# Nanobody design against an Apibacter DUF4286 domain-containing protein

Target, the DUF4286 domain-containing protein from Apibacter: MIIYSESFHVEYLVEKEWMIWVKNTLIPEIYKVQKFTKVIFSKVISHTDESGCTYSLQYYTNSKKDLEDYYNNHSDKFARLLFDKFGTKILSFKTELELIESFEF

Starting nanobody, numbered sequentially along the chain: EVQLVESGGGQVETGGSLRLSCQASGSISSFHQLAWFRQRPGKEREFVATIERLYGRTTYGSSVKGRFTISRDNAKSTVYLQMNSLKPEDTAVYYCYAQRFFRPSWGQGTQVTVSS

Predicted starting complex, target first:
């Protein structure tokens, strides 16, 4: 299980527009590519930043091949749209996580 | 904090080429994004090209796609922008950009002027 994690710092001025884009465009398109089994969209609530909020998108996939296919065929259009529309008002970085184990309590 | 210094700007005729370089004061292999932005006369600073650490993905602004190429040389701590088929509308100050987590660093810029 691979978790593709993307973290965002979103300036307050563009937060509403970005949230709409995530929910109405990005997530539906991610569903259509059929490479991910789950997506968790979260807001960081433990710290307040004067310029913006921090969010996380975590995409779950069973295959590194499917993640590489997503990169090669789909991710560029979203990255370009984000940069063209928001510039540096949205900062992001990505990591890949291997799920070691999950525990239920 | 990383220091970024651009070079390779100058004047060129329409249809010409230039290669910009950005020298970093330290390693660039750990940055999540390396990029070029530009500011055209009377305009806001705009995205030109990025290269991501993850898989080396490159992304281009729609006005430069197919004409510009971003690349890096980690051994030299250098980021490049190859600019081909230059047009007068490419006239701008070009800024090198490096980001680790949510911490951006900017160069001071290099002027590119494309004459008719």

No laboratory measurements are involved; all structures and binding effects are computational predictions.

## Round 1: R57I/Y97F

In the starting binder, our first reference, CDR2 residue Arg57 lies against target Tyr71 and hydrogen-bonds to its backbone and to target Ser75, while CDR3 residue Tyr97 touches target Thr88. What do isoleucine and phenylalanine do in their places?

Computed binding goes up, and this variant becomes the reference. Binder Phe97 keeps the Thr88 contact, so the hydroxyl appears dispensable. Binder Ile57 only grazes target Tyr71, Ser75 and Asp76, and a salt bridge from binder Glu52 to target Lys94 disappears. These contacts do not explain the gain.

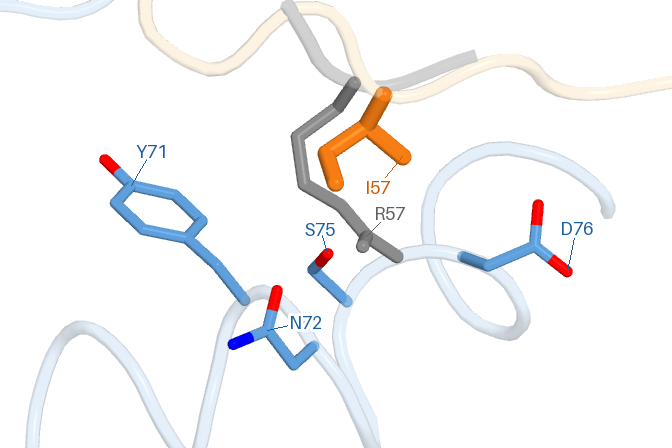
R57I near target Tyr71, Ser75 and Asp76, with the old side chain gray, the new one orange and target residues blue. Each close-up shows one of several predicted models, with close polar atoms joined by dashes; only those that persist from model to model count as bonds in the text.

## Round 2: Y55F/T59D/F102L

In CDR2, Tyr55 touches target Tyr71 and hydrogen-bonds to target Glu96, and Thr59 meets target Ala79 and Arg80. In CDR3, Phe102 covers target strand residues Ser7, Phe8, His9, Thr54, Leu91 and Phe93. How does replacing all three play out?

The variant is a far poorer predicted binder, with no reliable placement on the target, and the reference stands. Binder Phe55 lacks the hydrogen-bonding hydroxyl, Asp59 adds a charge, and Leu102 offers less surface than a ring. Any of these could be responsible.

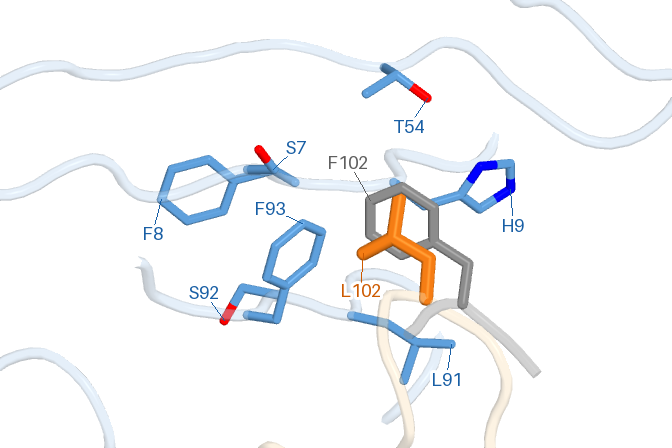
F102L among target Ser7, Phe8, His9, Thr54, Leu91 and Phe93.

## Round 3: Y55Q/F101I

Binder Tyr55 bridges target Tyr71 and Glu96, and CDR3 residue Phe101 rests on target Phe93. What follows when they become glutamine and isoleucine?

Predicted binding is sharply reduced, no dependable complex emerges, and both substitutions are dropped. Glutamine can donate a hydrogen bond but may lack the reach and flat face of tyrosine. Isoleucine, branched close to the backbone, may also fit poorly against target Phe93.

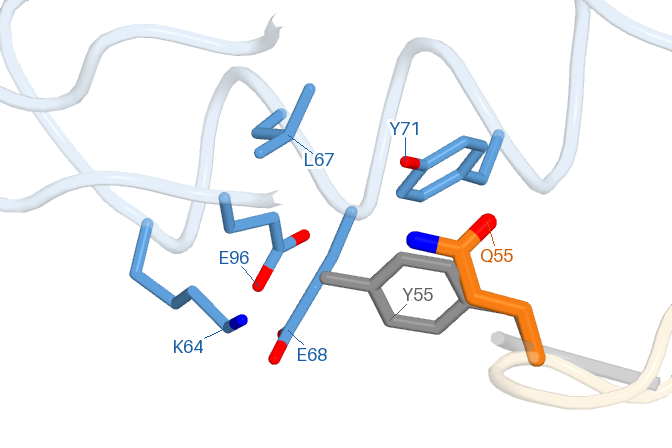
Y55Q, laid onto the earlier pose, near target Glu68, Tyr71 and Glu96.

## Round 4: H32D/F101L

His32 in CDR1 and Phe101 in CDR3 both touch target Phe93. What is the effect of aspartate and leucine there?

The modelled interface improves, making this the new reference. Both new residues still meet target Phe93, so neither needs a ring to do so. Binder Gln33 now reaches target Phe83, and binder Lys65 is no longer near the like charge of target Arg80. The smaller side chains may let the loops settle better, though their separate contributions are unknown.

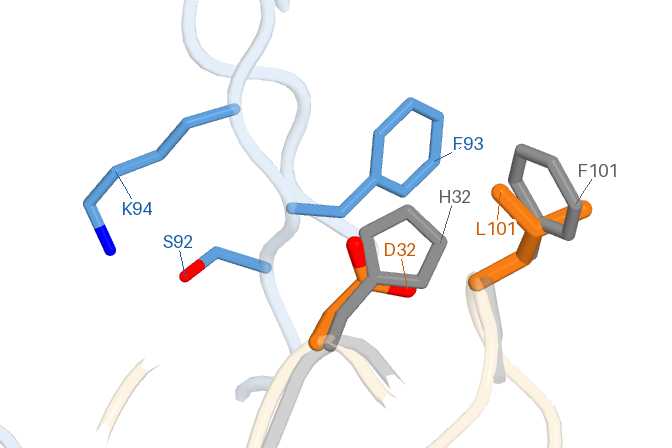
H32D and F101L beside target Ser92, Phe93 and Lys94.

## Round 5: Q33E/G56S

Gln33 in CDR1 leans on target Phe83, while Gly56 in CDR2 has no lasting contact with the target. How do glutamate and serine compare?

Predicted binding is essentially unchanged, so the reference is kept. Binder Glu33 trades the Phe83 contact for a hydrogen bond to target Ser92, and Ser56 remains uninvolved. Binder Glu52 also gains target Tyr71, and binder Phe102 gains Ser92. The new contacts may just offset the lost one and the cost of bringing a charge into the interface.

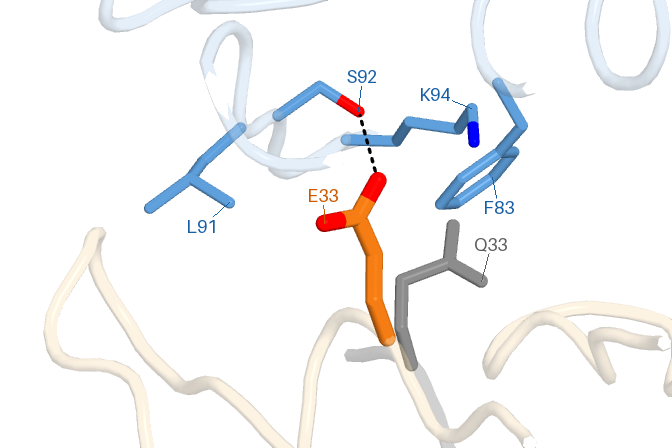
Q33E near target Phe83, Leu91, Ser92 and Lys94.

## Round 6: F31L/Q33E/G56S

Binder Gln33 touches target Phe83, while Gly56 and CDR1 residue Phe31 make no persistent contact. What happens when the previous pair is joined by leucine at 31?

This variant outperforms the reference in silico, and all three substitutions are carried forward. Binder Glu33 now hydrogen-bonds to the backbone of target Ser92. Binder Phe37 gains target Gly87 and binder Glu52 gains target Tyr71, although binder Leu54 loses Tyr71 and binder Lys65 is again near target Arg80.

Comparison with round 5 credits F31L, at least alongside the other two. Like Ser56, Leu31 stays clear of the target, so its effect is presumably indirect, perhaps through the shape of CDR1.

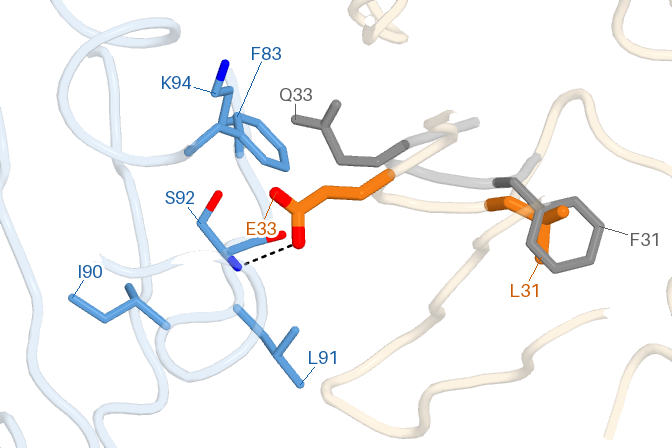
Q33E and F31L with target Phe83, Ile90, Leu91 and Ser92.

## Round 7: D32F/E33Y

Binder Asp32 touches target Phe93, and Glu33 bonds to the backbone of target Ser92. What do two aromatic residues do here?

Computed binding drops steeply, the complex cannot be modelled with confidence, and the reference stays. Two adjacent large rings may crowd CDR1 against the target strand, and tyrosine is unlikely to reproduce the glutamate's hydrogen bond.

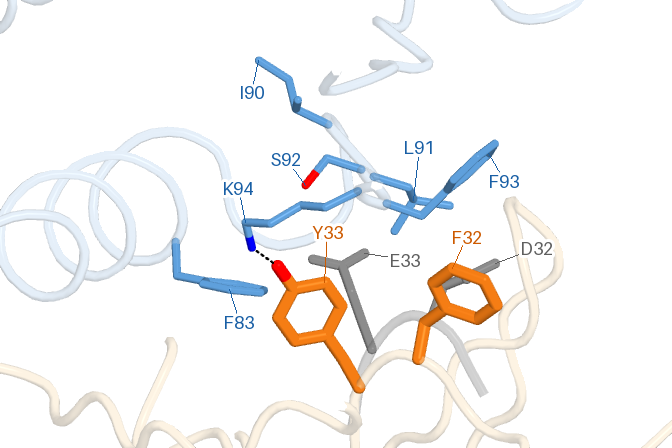
E33Y and D32F near target Phe83, Ser92 and Phe93.

## Round 8: T50I/E52I

In CDR2, Thr50 contacts target Phe83 and Glu52 contacts target Tyr71. How does isoleucine fare at both positions?

The modelled interface deteriorates badly, and the pair is discarded. Binder Ile50 keeps Phe83, but Ile52 meets target Lys94 instead of Tyr71. Binder Arg53 loses its hydrogen bond to the Lys94 backbone, and binder Glu33 shifts from the backbone of target Ser92 to its side chain. The added hydrophobic bulk may push the loops out of register with this strand.

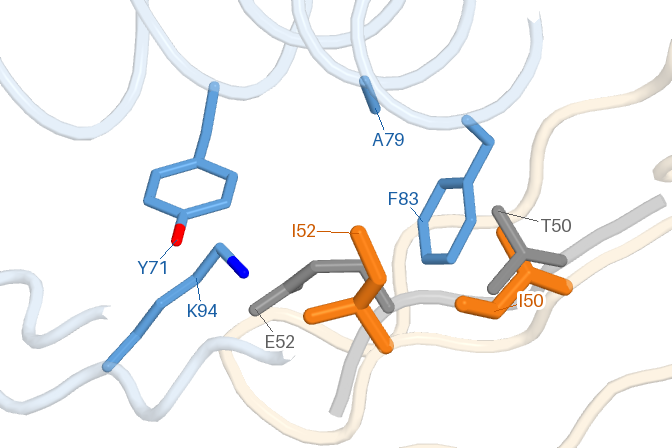
E52I and T50I with target Tyr71, Ala79, Phe83 and Lys94.

## Round 9: D32T/I57Y

Binder Asp32 sits against target Phe93, and Ile57 now rests on target Tyr71. What comes of threonine and tyrosine?

The result is a much poorer predicted binder with an uncertain position on the target, so the reference holds. A rigid ring at 57 may fit badly against the target helix, or branched threonine may disturb CDR1.

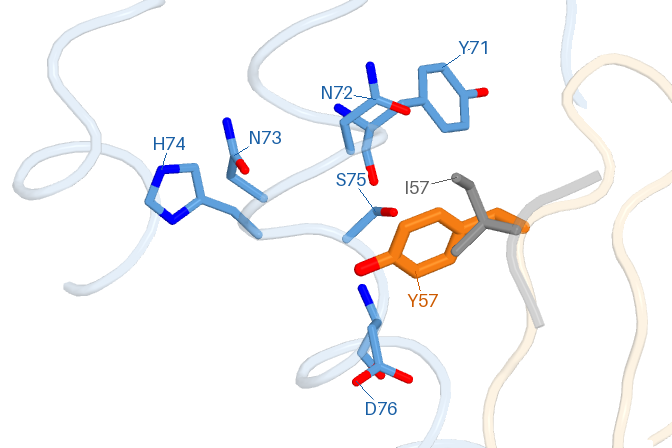
I57Y, laid onto the earlier pose, beside target Tyr71, Asn72, Ser75 and Asp76.

## Round 10: E33D/F97L

Binder Glu33 reaches the backbone of target Ser92, and Phe97 touches target Thr88. What happens when each becomes a smaller residue of similar character?

The variant heavily underperforms in silico, yields no trustworthy binding mode and is set aside. Aspartate keeps the charge but is one carbon shorter and may not reach the backbone. Leucine may leave a gap beside the target loop.

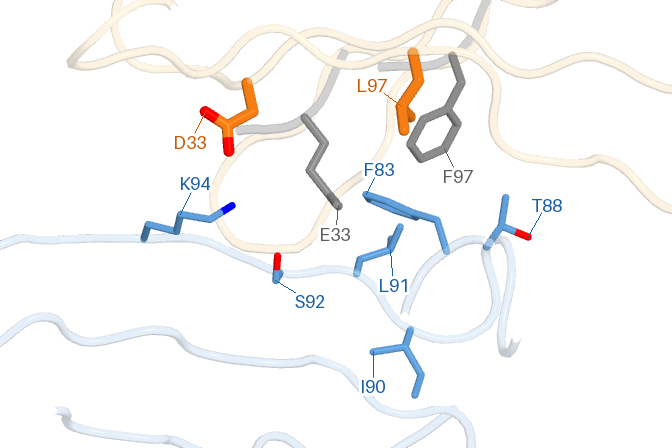
E33D and F97L near target Phe83, Thr88 and Ser92.

## Round 11: R53F/L101K

Arg53 in CDR2 hydrogen-bonds to the backbone of target Lys94, and Leu101 in CDR3 touches target Phe93. How do phenylalanine and lysine behave there?

Predicted binding is greatly reduced, leaving the reference in place. Neither new residue keeps hold of the target, and binder Glu52 and Leu54 lose target Tyr71 and Glu96, respectively. A phenyl side chain cannot make the arginine's hydrogen bond, and charged lysine is probably a poor partner for nonpolar Phe93.

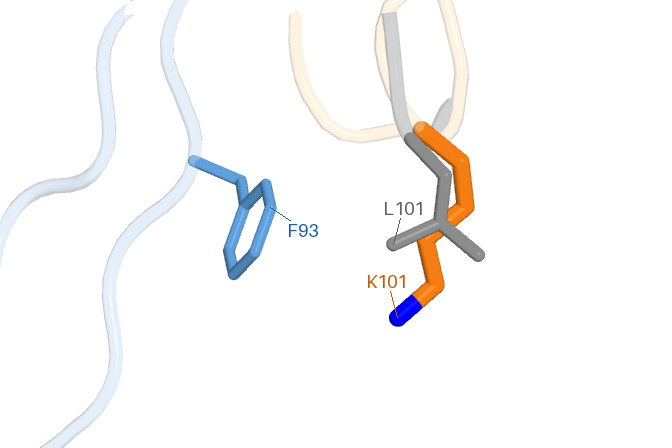
L101K beside target Phe93.

## Round 12: E33R/E52Y/L54F

Binder Glu33 bonds to the backbone of target Ser92, while CDR2 residues Glu52 and Leu54 touch target Tyr71 and Glu96, respectively. What is the effect of enlarging all three?

Computed binding goes down, and the variant is not kept. Yet new contacts abound. Binder Arg33 and Tyr52 both meet target Phe83, Tyr52 also hydrogen-bonds to target Ser92, and Phe54 spreads over target Tyr4, Tyr71 and Lys94 to Glu96. Binder Tyr55 and Ser62 add hydrogen bonds to target Lys64 and Asp84.

However, binder Phe37 and Thr50 lose Phe83, and binder Arg53 loses its backbone bond. The larger residues seem to displace more useful contacts than they create.

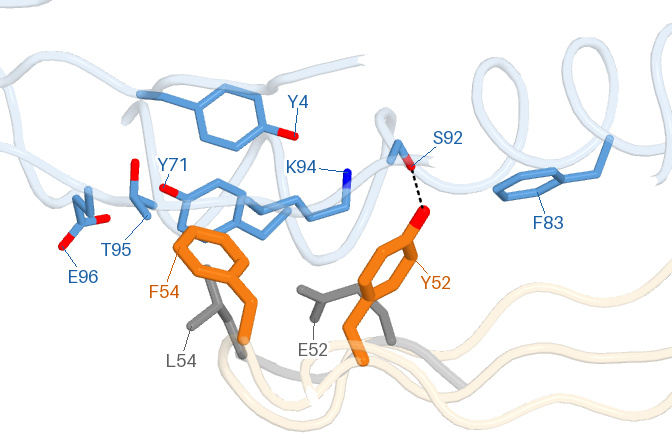
L54F and E52Y among target Tyr4, Tyr71, Phe83, Ser92, Lys94 and Glu96.

## Round 13: R53D/Y55F

Binder Arg53 bonds to the backbone of target Lys94, while Tyr55 lies against target Glu68 and Tyr71 and hydrogen-bonds to target Glu96. What do aspartate and phenylalanine change?

The modelled interface deteriorates markedly, and the reference remains. Binder Asp53 makes no stable contact, while Phe55 keeps Glu68 and Tyr71 but loses Glu96. Binder Leu101 also leaves target Phe93. The salt bridge from binder Glu52 to target Lys94 returns, but apparently cannot make up for the missing hydrogen bonds and packing.

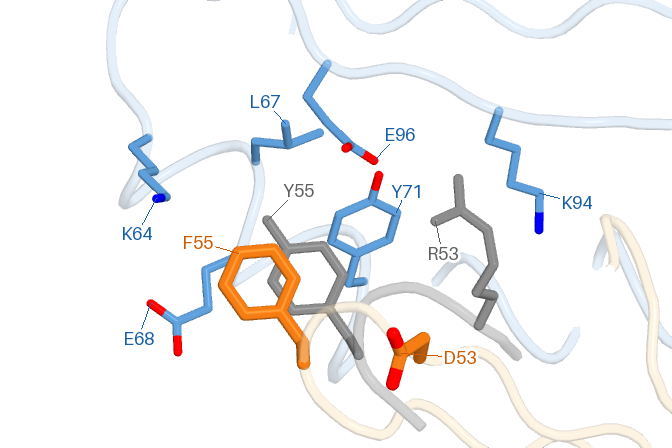
Y55F and R53D near target Glu68, Tyr71, Lys94 and Glu96.

## Round 14: L54F/Y55F

Binder Leu54 and Tyr55 both touch target Glu96, and the tyrosine also hydrogen-bonds to it and meets target Glu68 and Tyr71. How does a pair of phenylalanines compare?

It underperforms in silico by a wide margin and is dropped. Binder Phe54 merely brushes target Lys94. Phe55 retains the tyrosine's neighbors but not its hydrogen bond, and binder Arg53 loses its own bond to the Lys94 backbone. As in round 13, this suggests that ring contact alone does not secure CDR2.

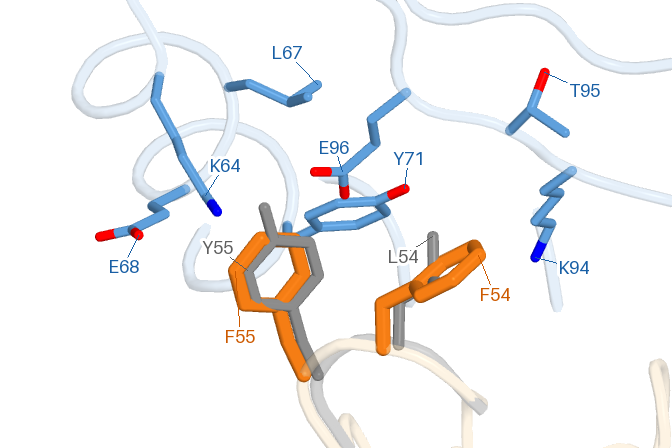
Y55F and L54F with target Glu68, Tyr71, Lys94 and Glu96.

## Round 15: D32R/L54S/F97L

Binder Asp32, Leu54 and Phe97 touch target Phe93, Glu96 and Thr88, respectively. What follows from one substitution in each CDR?

Computed binding falls a long way, no convincing arrangement of the two proteins is found, and the reference is retained. Arginine reverses the charge at 32 and adds bulk, while serine and leucine remove packing surface. Which matters most is unresolved.

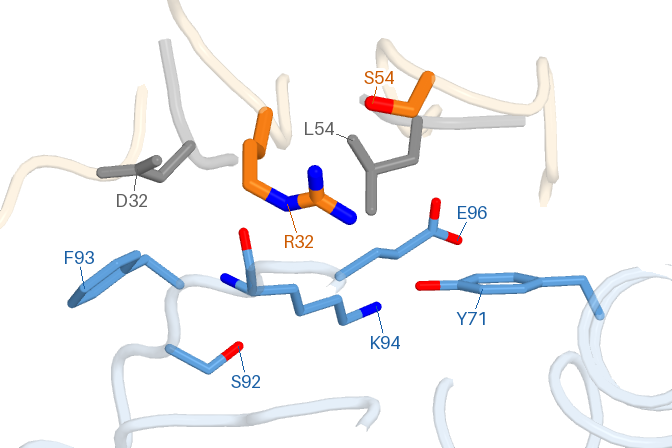
D32R and L54S, laid onto the earlier pose, near target Tyr71, Phe93, Lys94 and Glu96.

## Round 16: F97M/L101I

In CDR3, Phe97 meets target Thr88 and Leu101 meets target Phe93. What happens when both are exchanged for other hydrophobic residues?

This is a far poorer predicted binder, without a reliable pose, and it goes no further. Shape may matter as much as hydrophobicity: methionine lacks a flat ring, and isoleucine branches nearer the backbone than leucine or phenylalanine. Ile101 also features in round 3, though never alone.

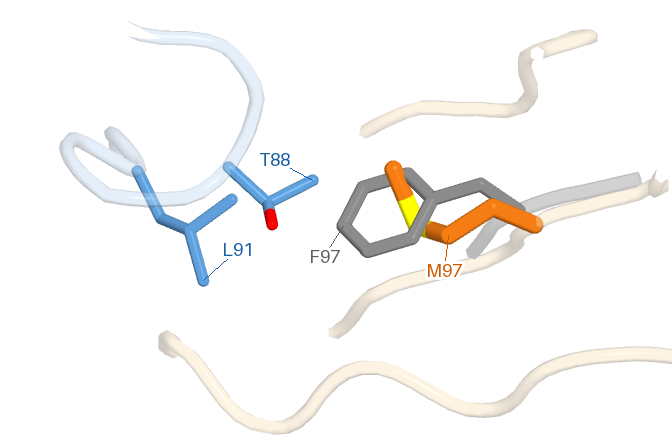
F97M beside target Thr88 and Leu91.

## Round 17: L54E/Y55L/F97S

Binder Leu54 touches target Glu96, Tyr55 hydrogen-bonds to it, and Phe97 rests on target Thr88. How do glutamate, leucine and serine fare?

Predicted binding is severely reduced, the binder's placement becomes uncertain, and the reference stands. Glutamate at 54 would put a negative charge beside target Glu96 just as the tyrosine's hydrogen bond is removed. Serine probably leaves space unfilled at 97.

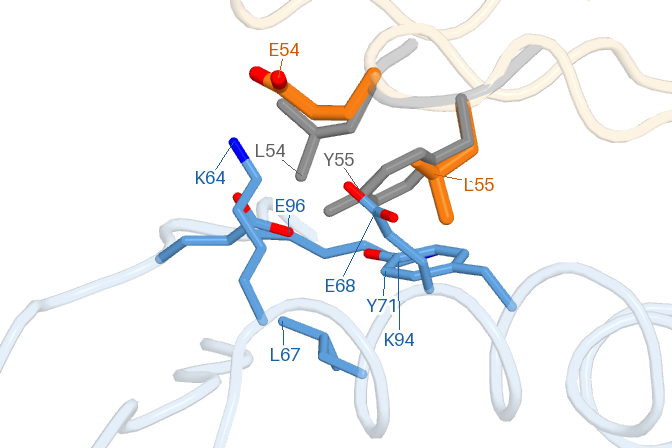
Y55L and L54E, laid onto the earlier pose, near target Glu68, Tyr71 and Glu96.

## Round 18: L54G/T59L

Binder Leu54 contacts target Glu96, while Thr59 hydrogen-bonds to target Asp76 and touches target Ala79 and Arg80. What do glycine and leucine bring?

Computed binding plunges, no well-defined complex is obtained, and neither substitution is kept. Glycine removes a side chain and may loosen CDR2, while leucine puts a nonpolar group where a hydroxyl pairs with the target's aspartate.

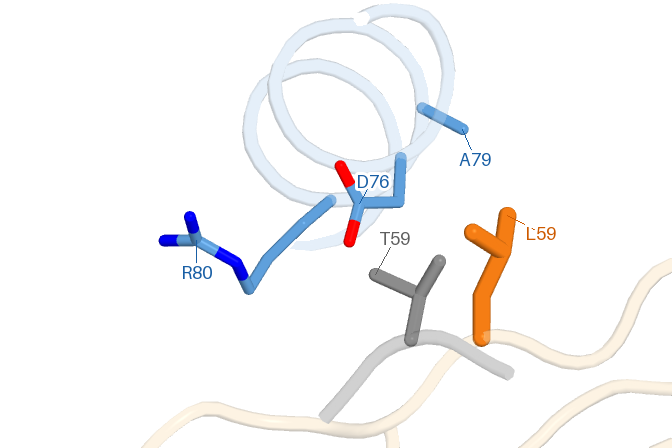
T59L beside target Asp76, Ala79 and Arg80.

## Round 19: D32I/Y55V

Binder Asp32 touches target Phe93, and Tyr55 spans target Glu68, Tyr71 and Glu96. What is the effect of two branched hydrophobic residues?

The variant strongly underperforms in silico, with no dependable binding mode, so the reference is unchanged. Valine offers neither a ring nor a hydroxyl, and isoleucine may suit CDR1 less well than a polar residue.

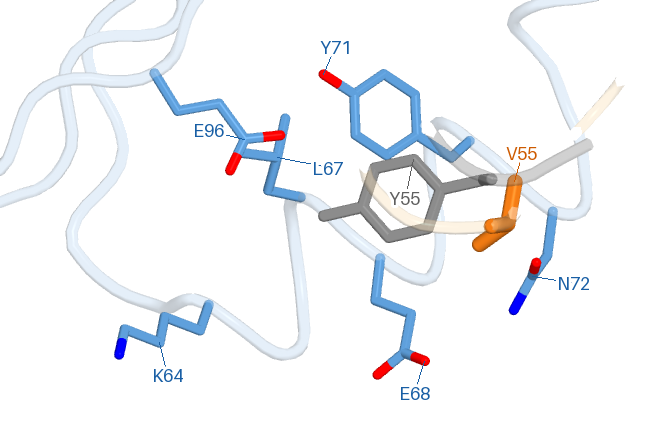
Y55V near target Glu68, Tyr71 and Glu96.

## The final design

The best design is that of round 6, carrying F31L/H32D/Q33E/G56S/R57I/Y97F/F101L. It is a far better predicted binder than the start, and its interface is modelled with confidence.

Final sequence: EVQLVESGGGQVETGGSLRLSCQASGSISSLDELAWFRQRPGKEREFVATIERLYSITTYGSSVKGRFTISRDNAKSTVYLQMNSLKPEDTAVYYCFAQRLFRPSWGQGTQVTVSS

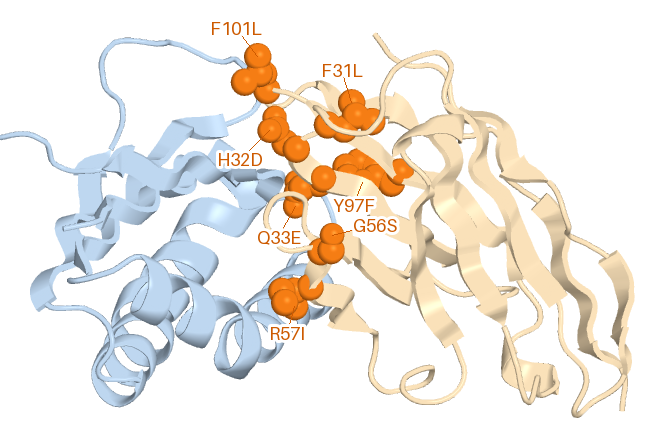
The final complex, with the target pale blue, the binder pale orange and side chains that differ from the start as orange spheres.

## What this target wants from a binder

The predictions favor a binder that combines nonpolar packing with well-placed hydrogen bonds. Because substitutions come in groups, preferences at single positions are inferences.

On the target's strands, the favored binder spreads Phe102 across the sheet, sets Leu101 and Asp32 against target Phe93, and covers target Leu91 with Gln99 and Pro104. Binder Glu33 and Gln99 hydrogen-bond to the backbone of target Ser92, and binder Arg53 to that of target Lys94. Binder Phe37, Phe47 and Thr50 surround target Phe83, while an aromatic residue at binder position 97 joins binder Trp106 at target Thr88.

Along the target's helices, the predictions favor binder Tyr55, with its ring against target Tyr71 and its hydroxyl bonded to the nearby strand residue Glu96. Every variant replacing it fares far worse. They also favor keeping binder Leu54 beside it and binder Thr59 paired with target Asp76. Binder Leu31 appears to help indirectly.

The predictions argue against extra bulk at binder positions 32, 33, 50, 52 and 54, nonaromatic residues at 97, isoleucine or lysine at 101, and changes that sacrifice the backbone hydrogen bonds. Neither additional contacts nor a salt bridge to target Lys94 is enough by itself to raise computed binding.